# Substitutions in a minibinder against shikimate kinase

The target was shikimate kinase from the PVC group.

Target sequence: MTGPDANLVLVGFMGTGKSAIGRRVARALGRELVDVDSRIEAREGRSIPDIFRDSGEPYFRARERALAGELAAARNLVISCGGGIVLDPGNLDDLGRTGVVVCLTASPEVILRRVAGDTRRPLLQAPDREARVRELFEKRRPLYEAIPDRVDSSGMTLGQAAAAVLDLFRARTGASLPPAAPAESTEGGRLRESIERPGQRPGPTHDSTGAAGG

Starting binder sequence: ESPVVRELKEMYSDAWDKGLIYNEEASAALIQILKENIAKAKAKGETELAEDIIDILDEFKEVVDFFNFGI

Structure prediction before any mutation:
């Protein structure tokens, strides 16, 4: 199904760090990052809000669907998807044929804190917004949970989450640590990957999104 | 964390507190400020700074798009 040139596809609800993590893993892999939403805006010559207002959600979803098929034909990309990519199973069917799909997760409580910029008062004063986030999260949860490769980003720095994503990608593509000298490394290039996960808890830092206040 | 990044994060948090993320003109203006600061950082060769500001921009756009359009 997938080899070392497989795309790495990041999905997840908003507030899970998909784009920031995607940039970090793309740099580590030396690959191009494609942000699906940004690519749609660039092709349309207008913002997603304008697309929704002027052409409607079905139009946006059709563009998303078409781009997913197009990206599935490419290799060696890191693809960061919008939160609604999971709504049409054709998207992940296509992207999963040539890519490793990794879902970034976080609890609804963490997501709410991150999207509020760690400011407690607006969420308390706008309970319909909190309820909307919880409703959409619960509605989409089964779709995210159907994705076997998941990284829970709660309690991780962006660097830790990126390392965990890379570990999953390498495990799924069969990648191993590069040999030091491939010309003569011979058959001896059987270095075992470290199987220890890098997701150990750091001390409190400001590099976690939920810590910032403003 | 650079003072520029801290200031832009405070601007984002303030925009959230004031409900500006629900206002299209205000949201567009905030996005433009972030883009201008990315361009300034790139012009100075401050690649790490530019990447940090891009992180803020992407998060802000995700939030705006989610609350206004459910995406």

All structures and outcomes described here were computed predictions, and none was measured.

## Helix 3 and its flanks

The first variant put tyrosine in place of the binder's Trp16, tyrosine in place of Phe69 and proline in place of Gly70. Predicted binding was diminished, so the starting design remained the running best. Trp16 in helix 1 had rested on target Val115, Phe69 in helix 3 on target Pro49 and Phe52, and the backbone of Gly70 had hydrogen-bonded to target Arg140. The variant could not be placed reliably. Proline may have constrained the terminal loop, but its effect was not isolated.

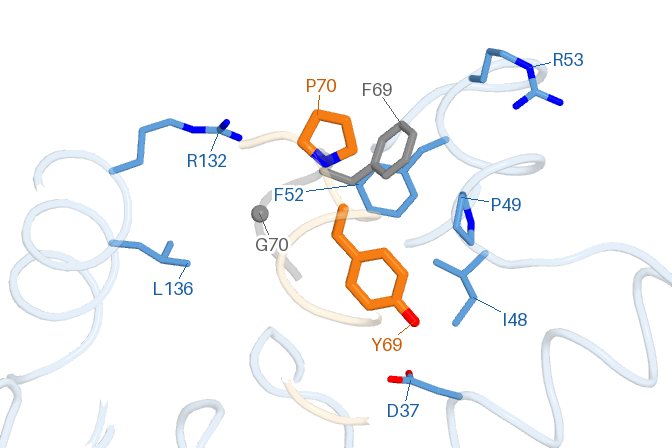
Tyrosine in place of Phe69 and proline in place of Gly70 near target Pro49, Phe52 and Arg53, with old side chains gray, new ones orange and target residues blue. Here and below, any dashes link polar atoms that lie close in one sampled model; some don't hold up in repeat predictions, and the text doesn't count them.

Arginine in place of Glu51, with glutamate in place of Lys61, reduced predicted affinity. In helix 3, Glu51 had formed salt bridges with target Arg23 and Arg27, and Lys61 with target Glu41. No dependable binding arrangement emerged, plausibly because each reversal would set like charges face to face.

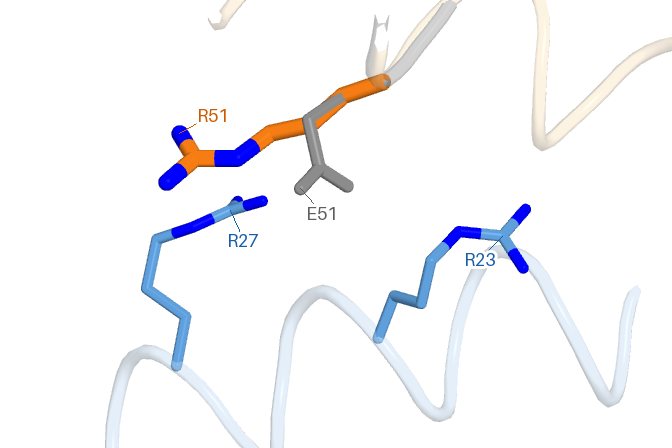
Arginine in place of Glu51, overlaid on the earlier design's pose beside target Arg23 and Arg27.

With tyrosine in place of Trp16, arginine in place of Asp58 and methionine in place of Asp65, the binder was predicted to bind more tightly. Tyr16 kept the contact with target Val115 and added Ala116 and Arg129. Arg58 stayed against target Ser19 but formed a salt bridge with target Asp35, where the aspartate had paired with Arg23. Asp65 had sat near the like-charged target Asp37, whereas Met65 lay against target Ile48, Pro49 and Phe52.

Trading repulsion for hydrophobic packing probably helped, although the credit could not be divided. The binder also shifted: its Asp52 gained a salt bridge to target Arg23, and its Asp55 lost that to target Arg24. All three substitutions were carried forward in the new running best.

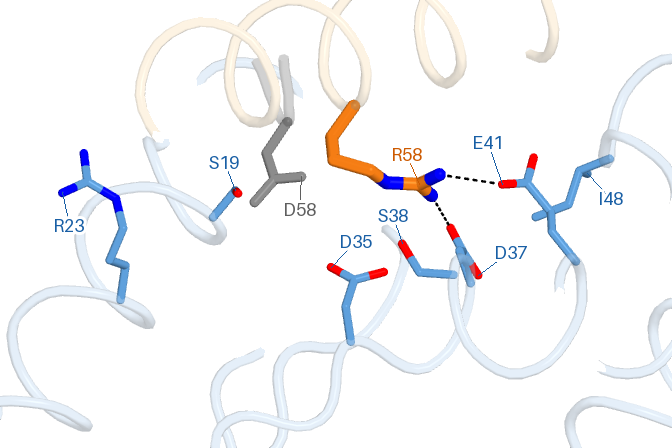
Arginine in place of Asp58, shown with target Ser19, Arg23, Asp35 and Asp37.

A variant with aspartate in place of Glu24 and glycine in place of Asp55 was predicted to associate far less readily than the running best. In a shifted pose, Asp24 in helix 2 kept the salt bridge to target Arg53 but lost the packing against it. Asp55 had hydrogen-bonded to target Ser19, touched Ala20 and paired with Arg23, while Gly55 made no lasting contact. That loss, and glycine's tendency to loosen helices, may have contributed.

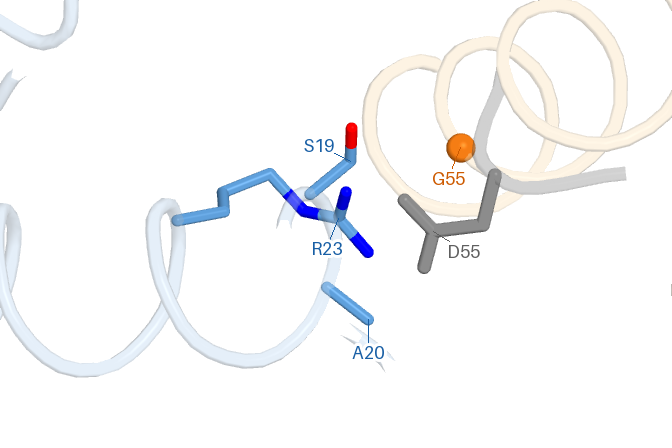
Glycine in place of Asp55, shown with target Ser19, Ala20 and Arg23.

## Around the hydrophobic end of helix 3

Glutamate in place of Lys42, asparagine in place of Phe67 and isoleucine in place of Phe69 were together computed to be strongly affinity-reducing. Lys42 in helix 2 had no regular partner, but Phe67 had lain against target Arg129, Arg132 and Val133, and Phe69 against target Pro49, Phe52 and Arg53. The variant's position was uncertain. Aromatic rings suit both nonpolar side chains and the flat faces of arginines, so removing them was a likely cause.

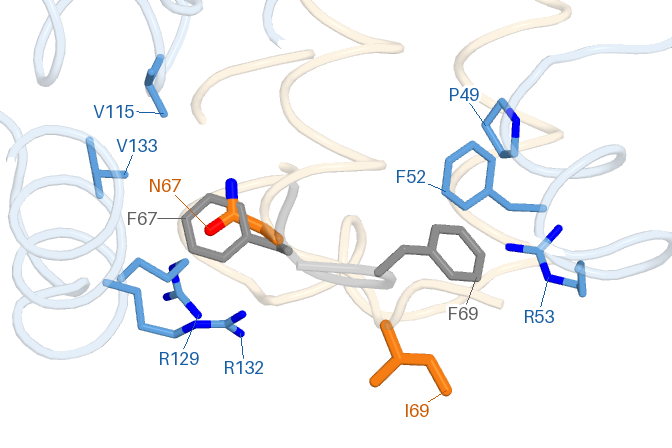
Isoleucine in place of Phe69 and asparagine in place of Phe67, overlaid on the earlier pose with target Pro49, Phe52, Arg129 and Val133.

After leucine was put in place of Glu48 and tryptophan in place of Met65, modelled binding was about the same. Leu48 gave up salt bridges to target Arg23 and Arg27 and only grazed Ser185. Trp65 retained target Ile48 and Pro49, left Phe52, and reached Asp37 and Glu41. As the binder moved, its Glu51 and Asp52 lost their bridges to target Arg23, while its Val63 and Phe66 met target Met14 and Phe13, respectively. New packing may have offset lost charge pairing. Neither substitution was kept.

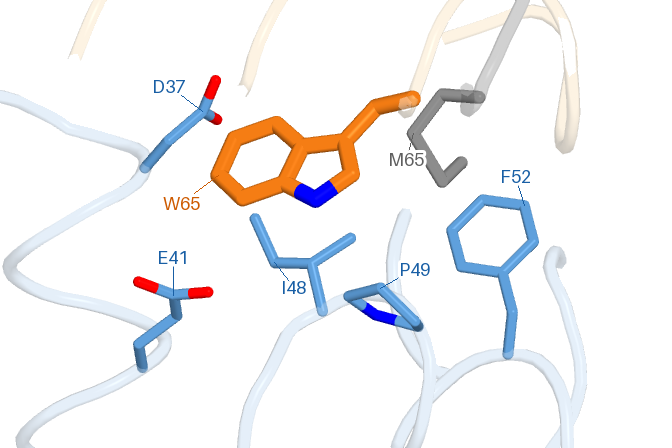
Tryptophan in place of Met65, shown with target Asp37, Glu41, Ile48, Pro49 and Phe52.

Lysine in place of Thr47 was examined with arginine in place of Phe69. Predicted binding was greatly diminished. Thr47, early in helix 3, had merely brushed target Arg197, whereas Phe69 had covered target Pro49, Phe52 and Arg53. A positive charge would seem ill suited to a nonpolar patch edged by arginine, though the model was too uncertain to show new contacts.

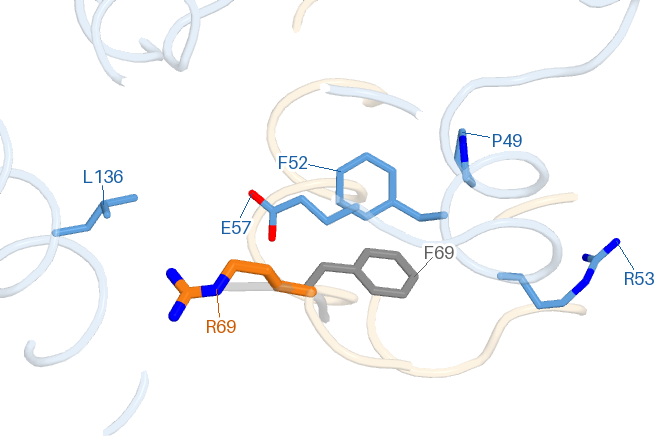
Arginine in place of Phe69, shown with target Pro49, Phe52, Arg53 and Glu57.

Glutamine in place of Glu10, with valine in place of Phe67, lowered predicted affinity. Glu10 in helix 1 had leaned on target Thr119, but Gln10 found no stable partner. Val67 scarcely reached target Arg132, where the ring had spanned Arg129, Arg132 and Val133. The pose moved, and binder Tyr12, Ser13 and Asp17 also lost contacts. Valine may have been too small for this site, though either substitution could have unsettled helix 1.

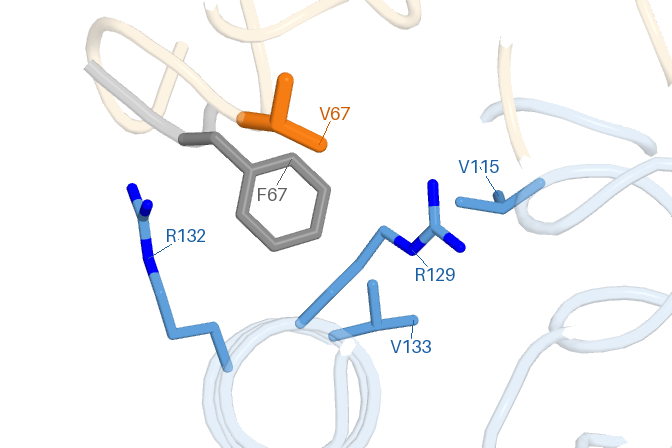
Valine in place of Phe67, shown with target Val115, Arg129, Arg132 and Val133.

With arginine in place of Glu10, isoleucine in place of Asp52 and asparagine in place of Phe69, the binder was expected to bind more loosely. Arg10 lost the contact with target Thr119, and Ile52 the salt bridge to target Arg23. Asn69 still met target Phe52 but no longer Pro49 or Arg53, and binder Glu24 stopped packing against target Arg53. Every substituted position gave something up, so the cost may have been shared.

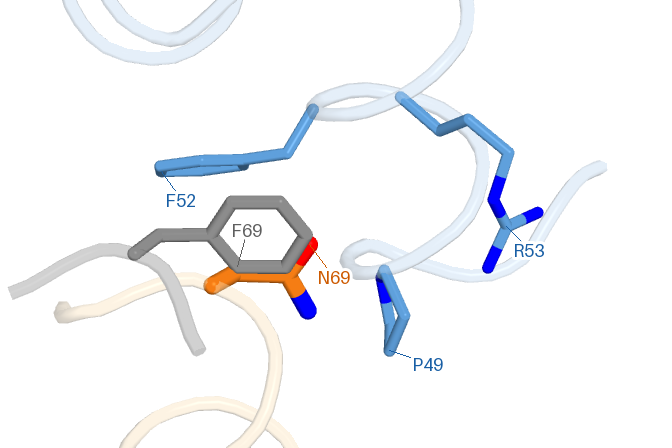
Asparagine in place of Phe69, shown with target Pro49, Phe52 and Arg53.

## Helix 1, the acidic stretch of helix 3 and the C-terminus

The variant with leucine in place of Lys9 and glutamate in place of Asp52 was predicted to associate far less readily than the running best. Lys9 in helix 1 had paired with target Asp118, and Asp52 with target Arg23. Leucine cannot form a salt bridge, and glutamate keeps the charge but changes its reach. With no trustworthy pose, the size of the drop went unexplained.

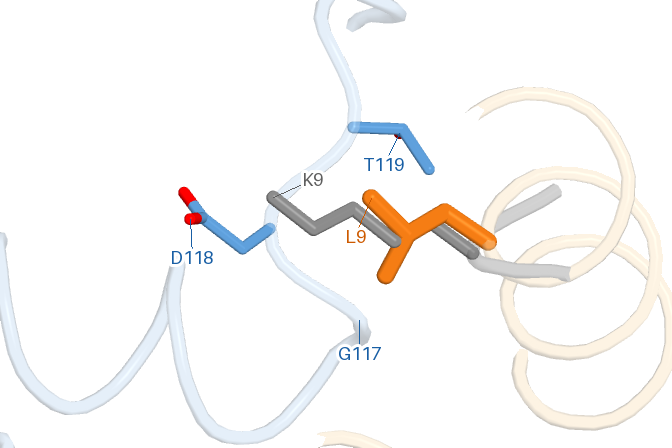
Leucine in place of Lys9, overlaid on the earlier pose beside target Gly117, Asp118 and Thr119.

Tyrosine in place of Phe69, with glutamine in place of Ile71, was computed to be roughly affinity-neutral. Tyr69 kept target Phe52 but lost Pro49 and Arg53. The terminal Gln71 exchanged packing on target Phe52 for a hydrogen bond to Arg61 and retained its backbone bond to target Arg140, which binder Gly70 also reached in the shifted pose. Polar gains perhaps balanced the lost packing. The running best was unchanged.

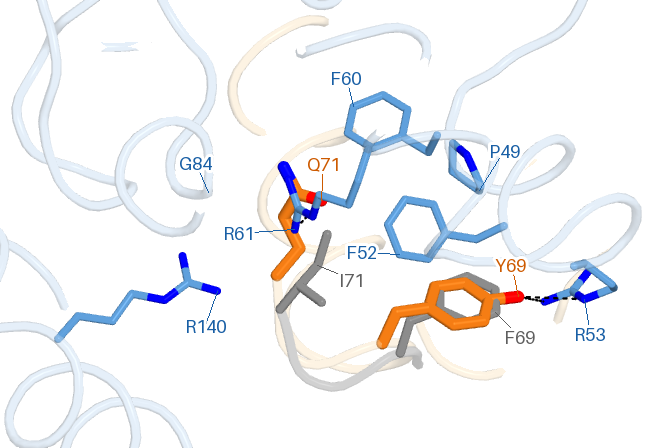
Glutamine in place of Ile71 and tyrosine in place of Phe69, shown with target Pro49, Phe52, Arg61 and Arg140.

After alanine was put in place of Lys9 and tyrosine in place of Ala43, modelled binding was weaker. Ala9 lacked the salt bridge to target Asp118 and only skimmed Gly117. The pose changed, and binder Tyr12 came away from target Val115. Position 43 in helix 2 made no consistent contact before or after, which pointed to the missing lysine without excluding an indirect effect of the tyrosine.

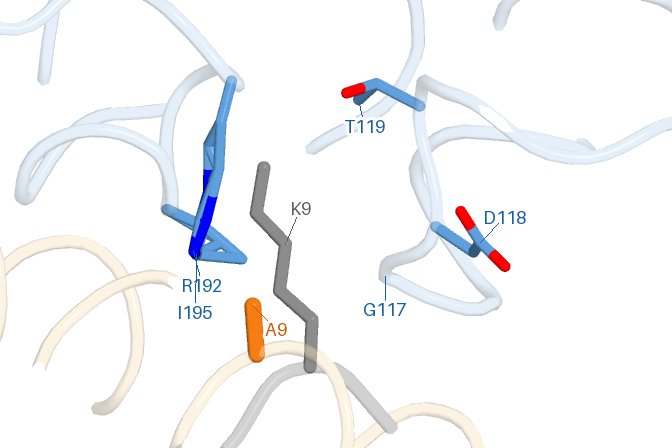
Alanine in place of Lys9, shown with target Gly117, Asp118 and Thr119.

Aspartate in place of Arg6, aspartate in place of Ser13 and isoleucine in place of Asp55 were examined together. Predicted binding was sharply diminished. Arg6 had not engaged the target steadily, but Ser13 had hydrogen-bonded to target Arg121 and the Ala116 backbone. Asp55 had made polar bonds to target Ser19 and Arg23 that an isoleucine side chain cannot. The variant had no reliable placement, and disruption at either site was plausible.

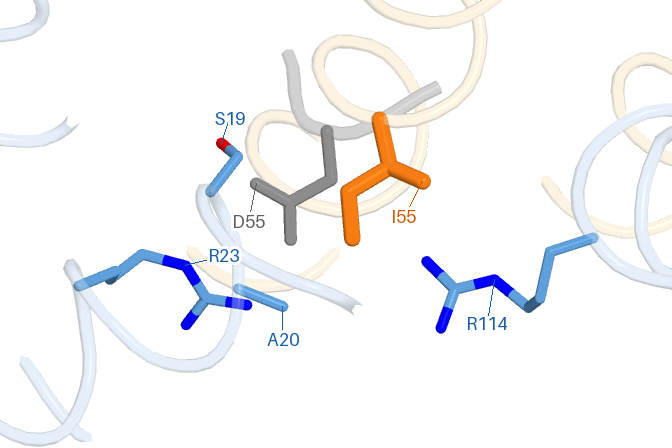
Isoleucine in place of Asp55, overlaid on the earlier pose with target Ser19, Ala20, Arg23 and Arg114.

Glutamine in place of Glu48, with methionine in place of Val64, greatly reduced predicted affinity. Glu48 had paired with target Arg23 and Arg27, and Val64 had sat against target Pro49. No convincing pose resulted. Because losing the charge at position 48 had been tolerated in the Leu48 and Trp65 variant, crowding by the longer methionine was a possible explanation, though an untested one.

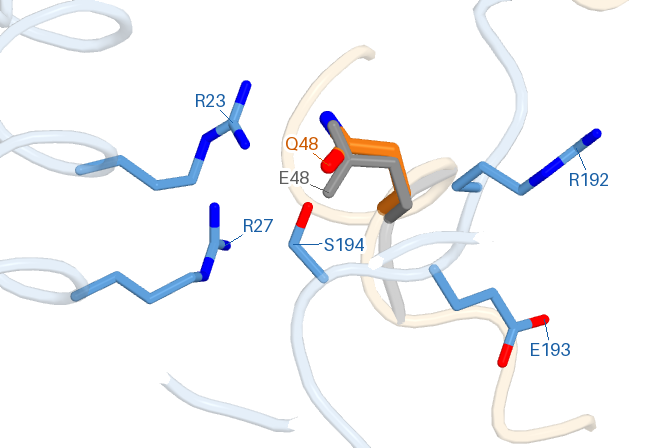
Glutamine in place of Glu48, overlaid on the earlier pose beside target Arg23 and Arg27.

## The loops and neighbouring helical turns

With leucine in place of Asp14 and threonine in place of Glu46, the binder was predicted to bind much as before. Asp14 in helix 1 had only fleeting contact with target Arg121, and Leu14 had no steady partner. Loop position 46 stayed off the interface in both forms. Although the pose shifted, these peripheral sites appeared to matter little, and neither substitution was retained.

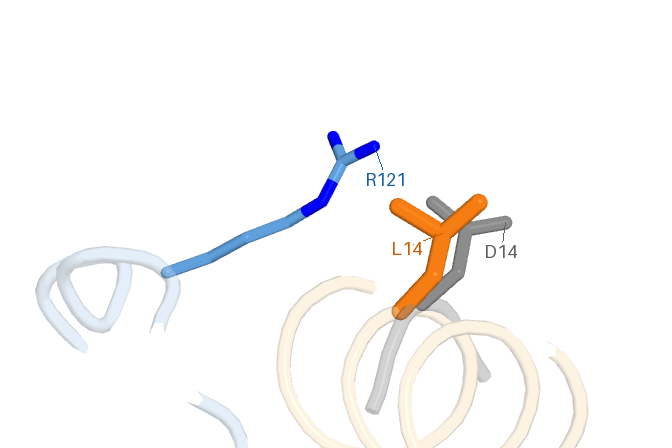
Leucine in place of Asp14, shown with target Arg121.

The variant with glutamate in place of Tyr22 and glutamine in place of Ile71 was predicted to associate more readily than the running best. Tyr22, in the loop after helix 1, had hardly touched target Arg129 and Arg132, whereas Glu22 formed a salt bridge with Arg129. Gln71 kept the packing on target Phe52 and hydrogen-bonded to Glu57 and Arg61, without the earlier backbone bond to Arg140. In the shifted pose, binder Tyr12 lost its packing on target Val115, and binder Asp17 its backbone bond to target Arg129.

Gln71 had earlier been part of a neutral variant, but alongside Tyr69, so the gain could not be assigned to Glu22 alone. Both substitutions were carried forward.

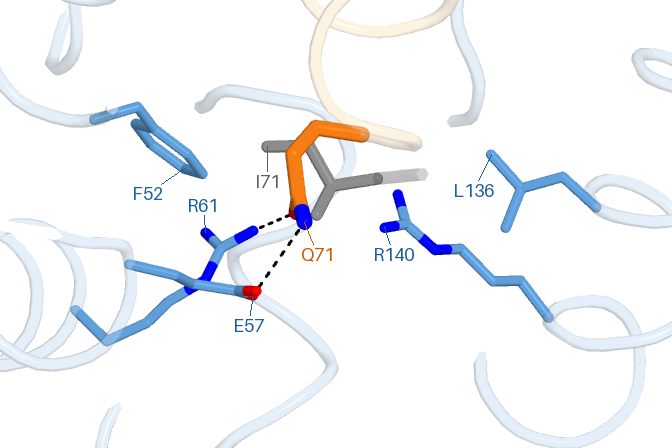
Glutamine in place of Ile71, shown with target Phe52, Glu57, Arg61 and Arg140.

Alanine in place of Asp17, with glutamine in place of Asn68, was computed to be affinity-enhancing. Ala17 gave up a salt bridge to target Arg121, stayed against Leu124 and restored the backbone bond to Arg129. In helix 3, Gln68 hydrogen-bonded to target Arg53, where the shorter asparagine had made no lasting contact. Binder Glu22 added a salt bridge to target Arg132 and binder Val63 met target Met14, while binder Ser13 lost its hydrogen bonds to target Arg121. The gains apparently outweighed the losses, and both substitutions were kept.

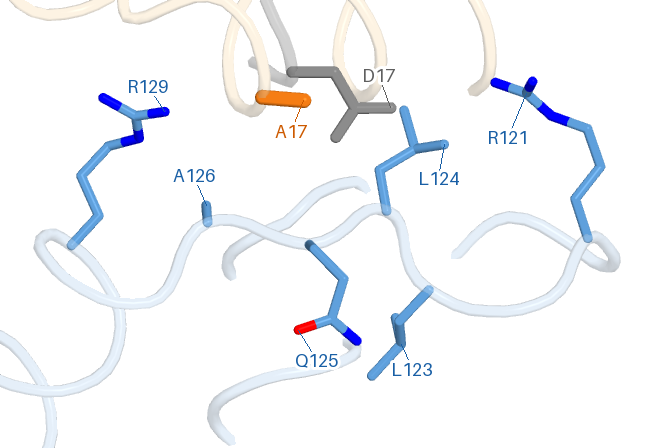
Alanine in place of Asp17, shown with target Arg121, Leu124 and Arg129.

## The whole interface

That variant was the best overall, with a confidently modelled interface and far better predicted binding than the starting design. It carried Tyr16, Ala17, Glu22, Arg58, Met65, Gln68 and Gln71.

Final binder sequence: ESPVVRELKEMYSDAYAKGLIENEEASAALIQILKENIAKAKAKGETELAEDIIDILREFKEVVMFFQFGQ

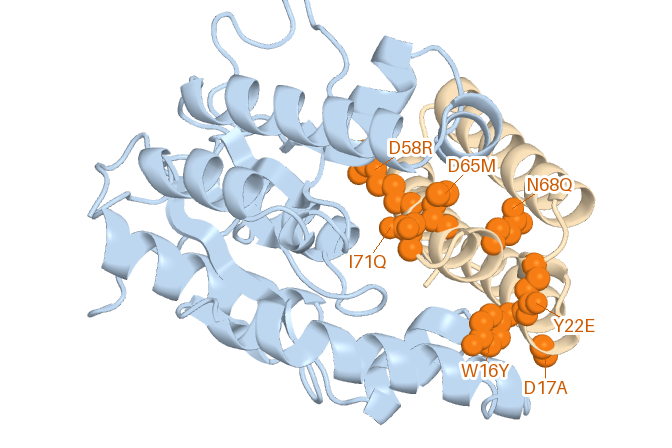
The whole final complex, with the target pale blue, the binder pale orange and side chains that differ from the start as orange spheres.

Because substitutions always came in groups, preferences at single positions remained inferences. The predictions favored a hydrophobic end to helix 3, with binder Met65 and Phe69 against the target's Pro49 and Phe52 patch, and binder Phe66 and Phe67 against target Arg132 and Val133. Earlier in that helix they favored complementary charges: acids at binder positions 48, 51, 52 and 55 toward target Arg23 and Arg27, then Arg58, Lys61 and Glu62 toward target Asp35, Glu41 and Lys18, respectively.

Around that core, the favored binder had Lys9 paired with target Asp118, an aromatic Tyr16 on target Val115, a small Ala17 on target Leu124, and an acidic Glu22 beside target Arg129 and Arg132. Glutamines at binder positions 68 and 71 supplied hydrogen bonds to target Arg53, Glu57 and Arg61. The predictions disfavored variants that reversed the charges at binder positions 51 and 61, removed Lys9 or Asp55, or put a nonaromatic side chain at position 67 or 69.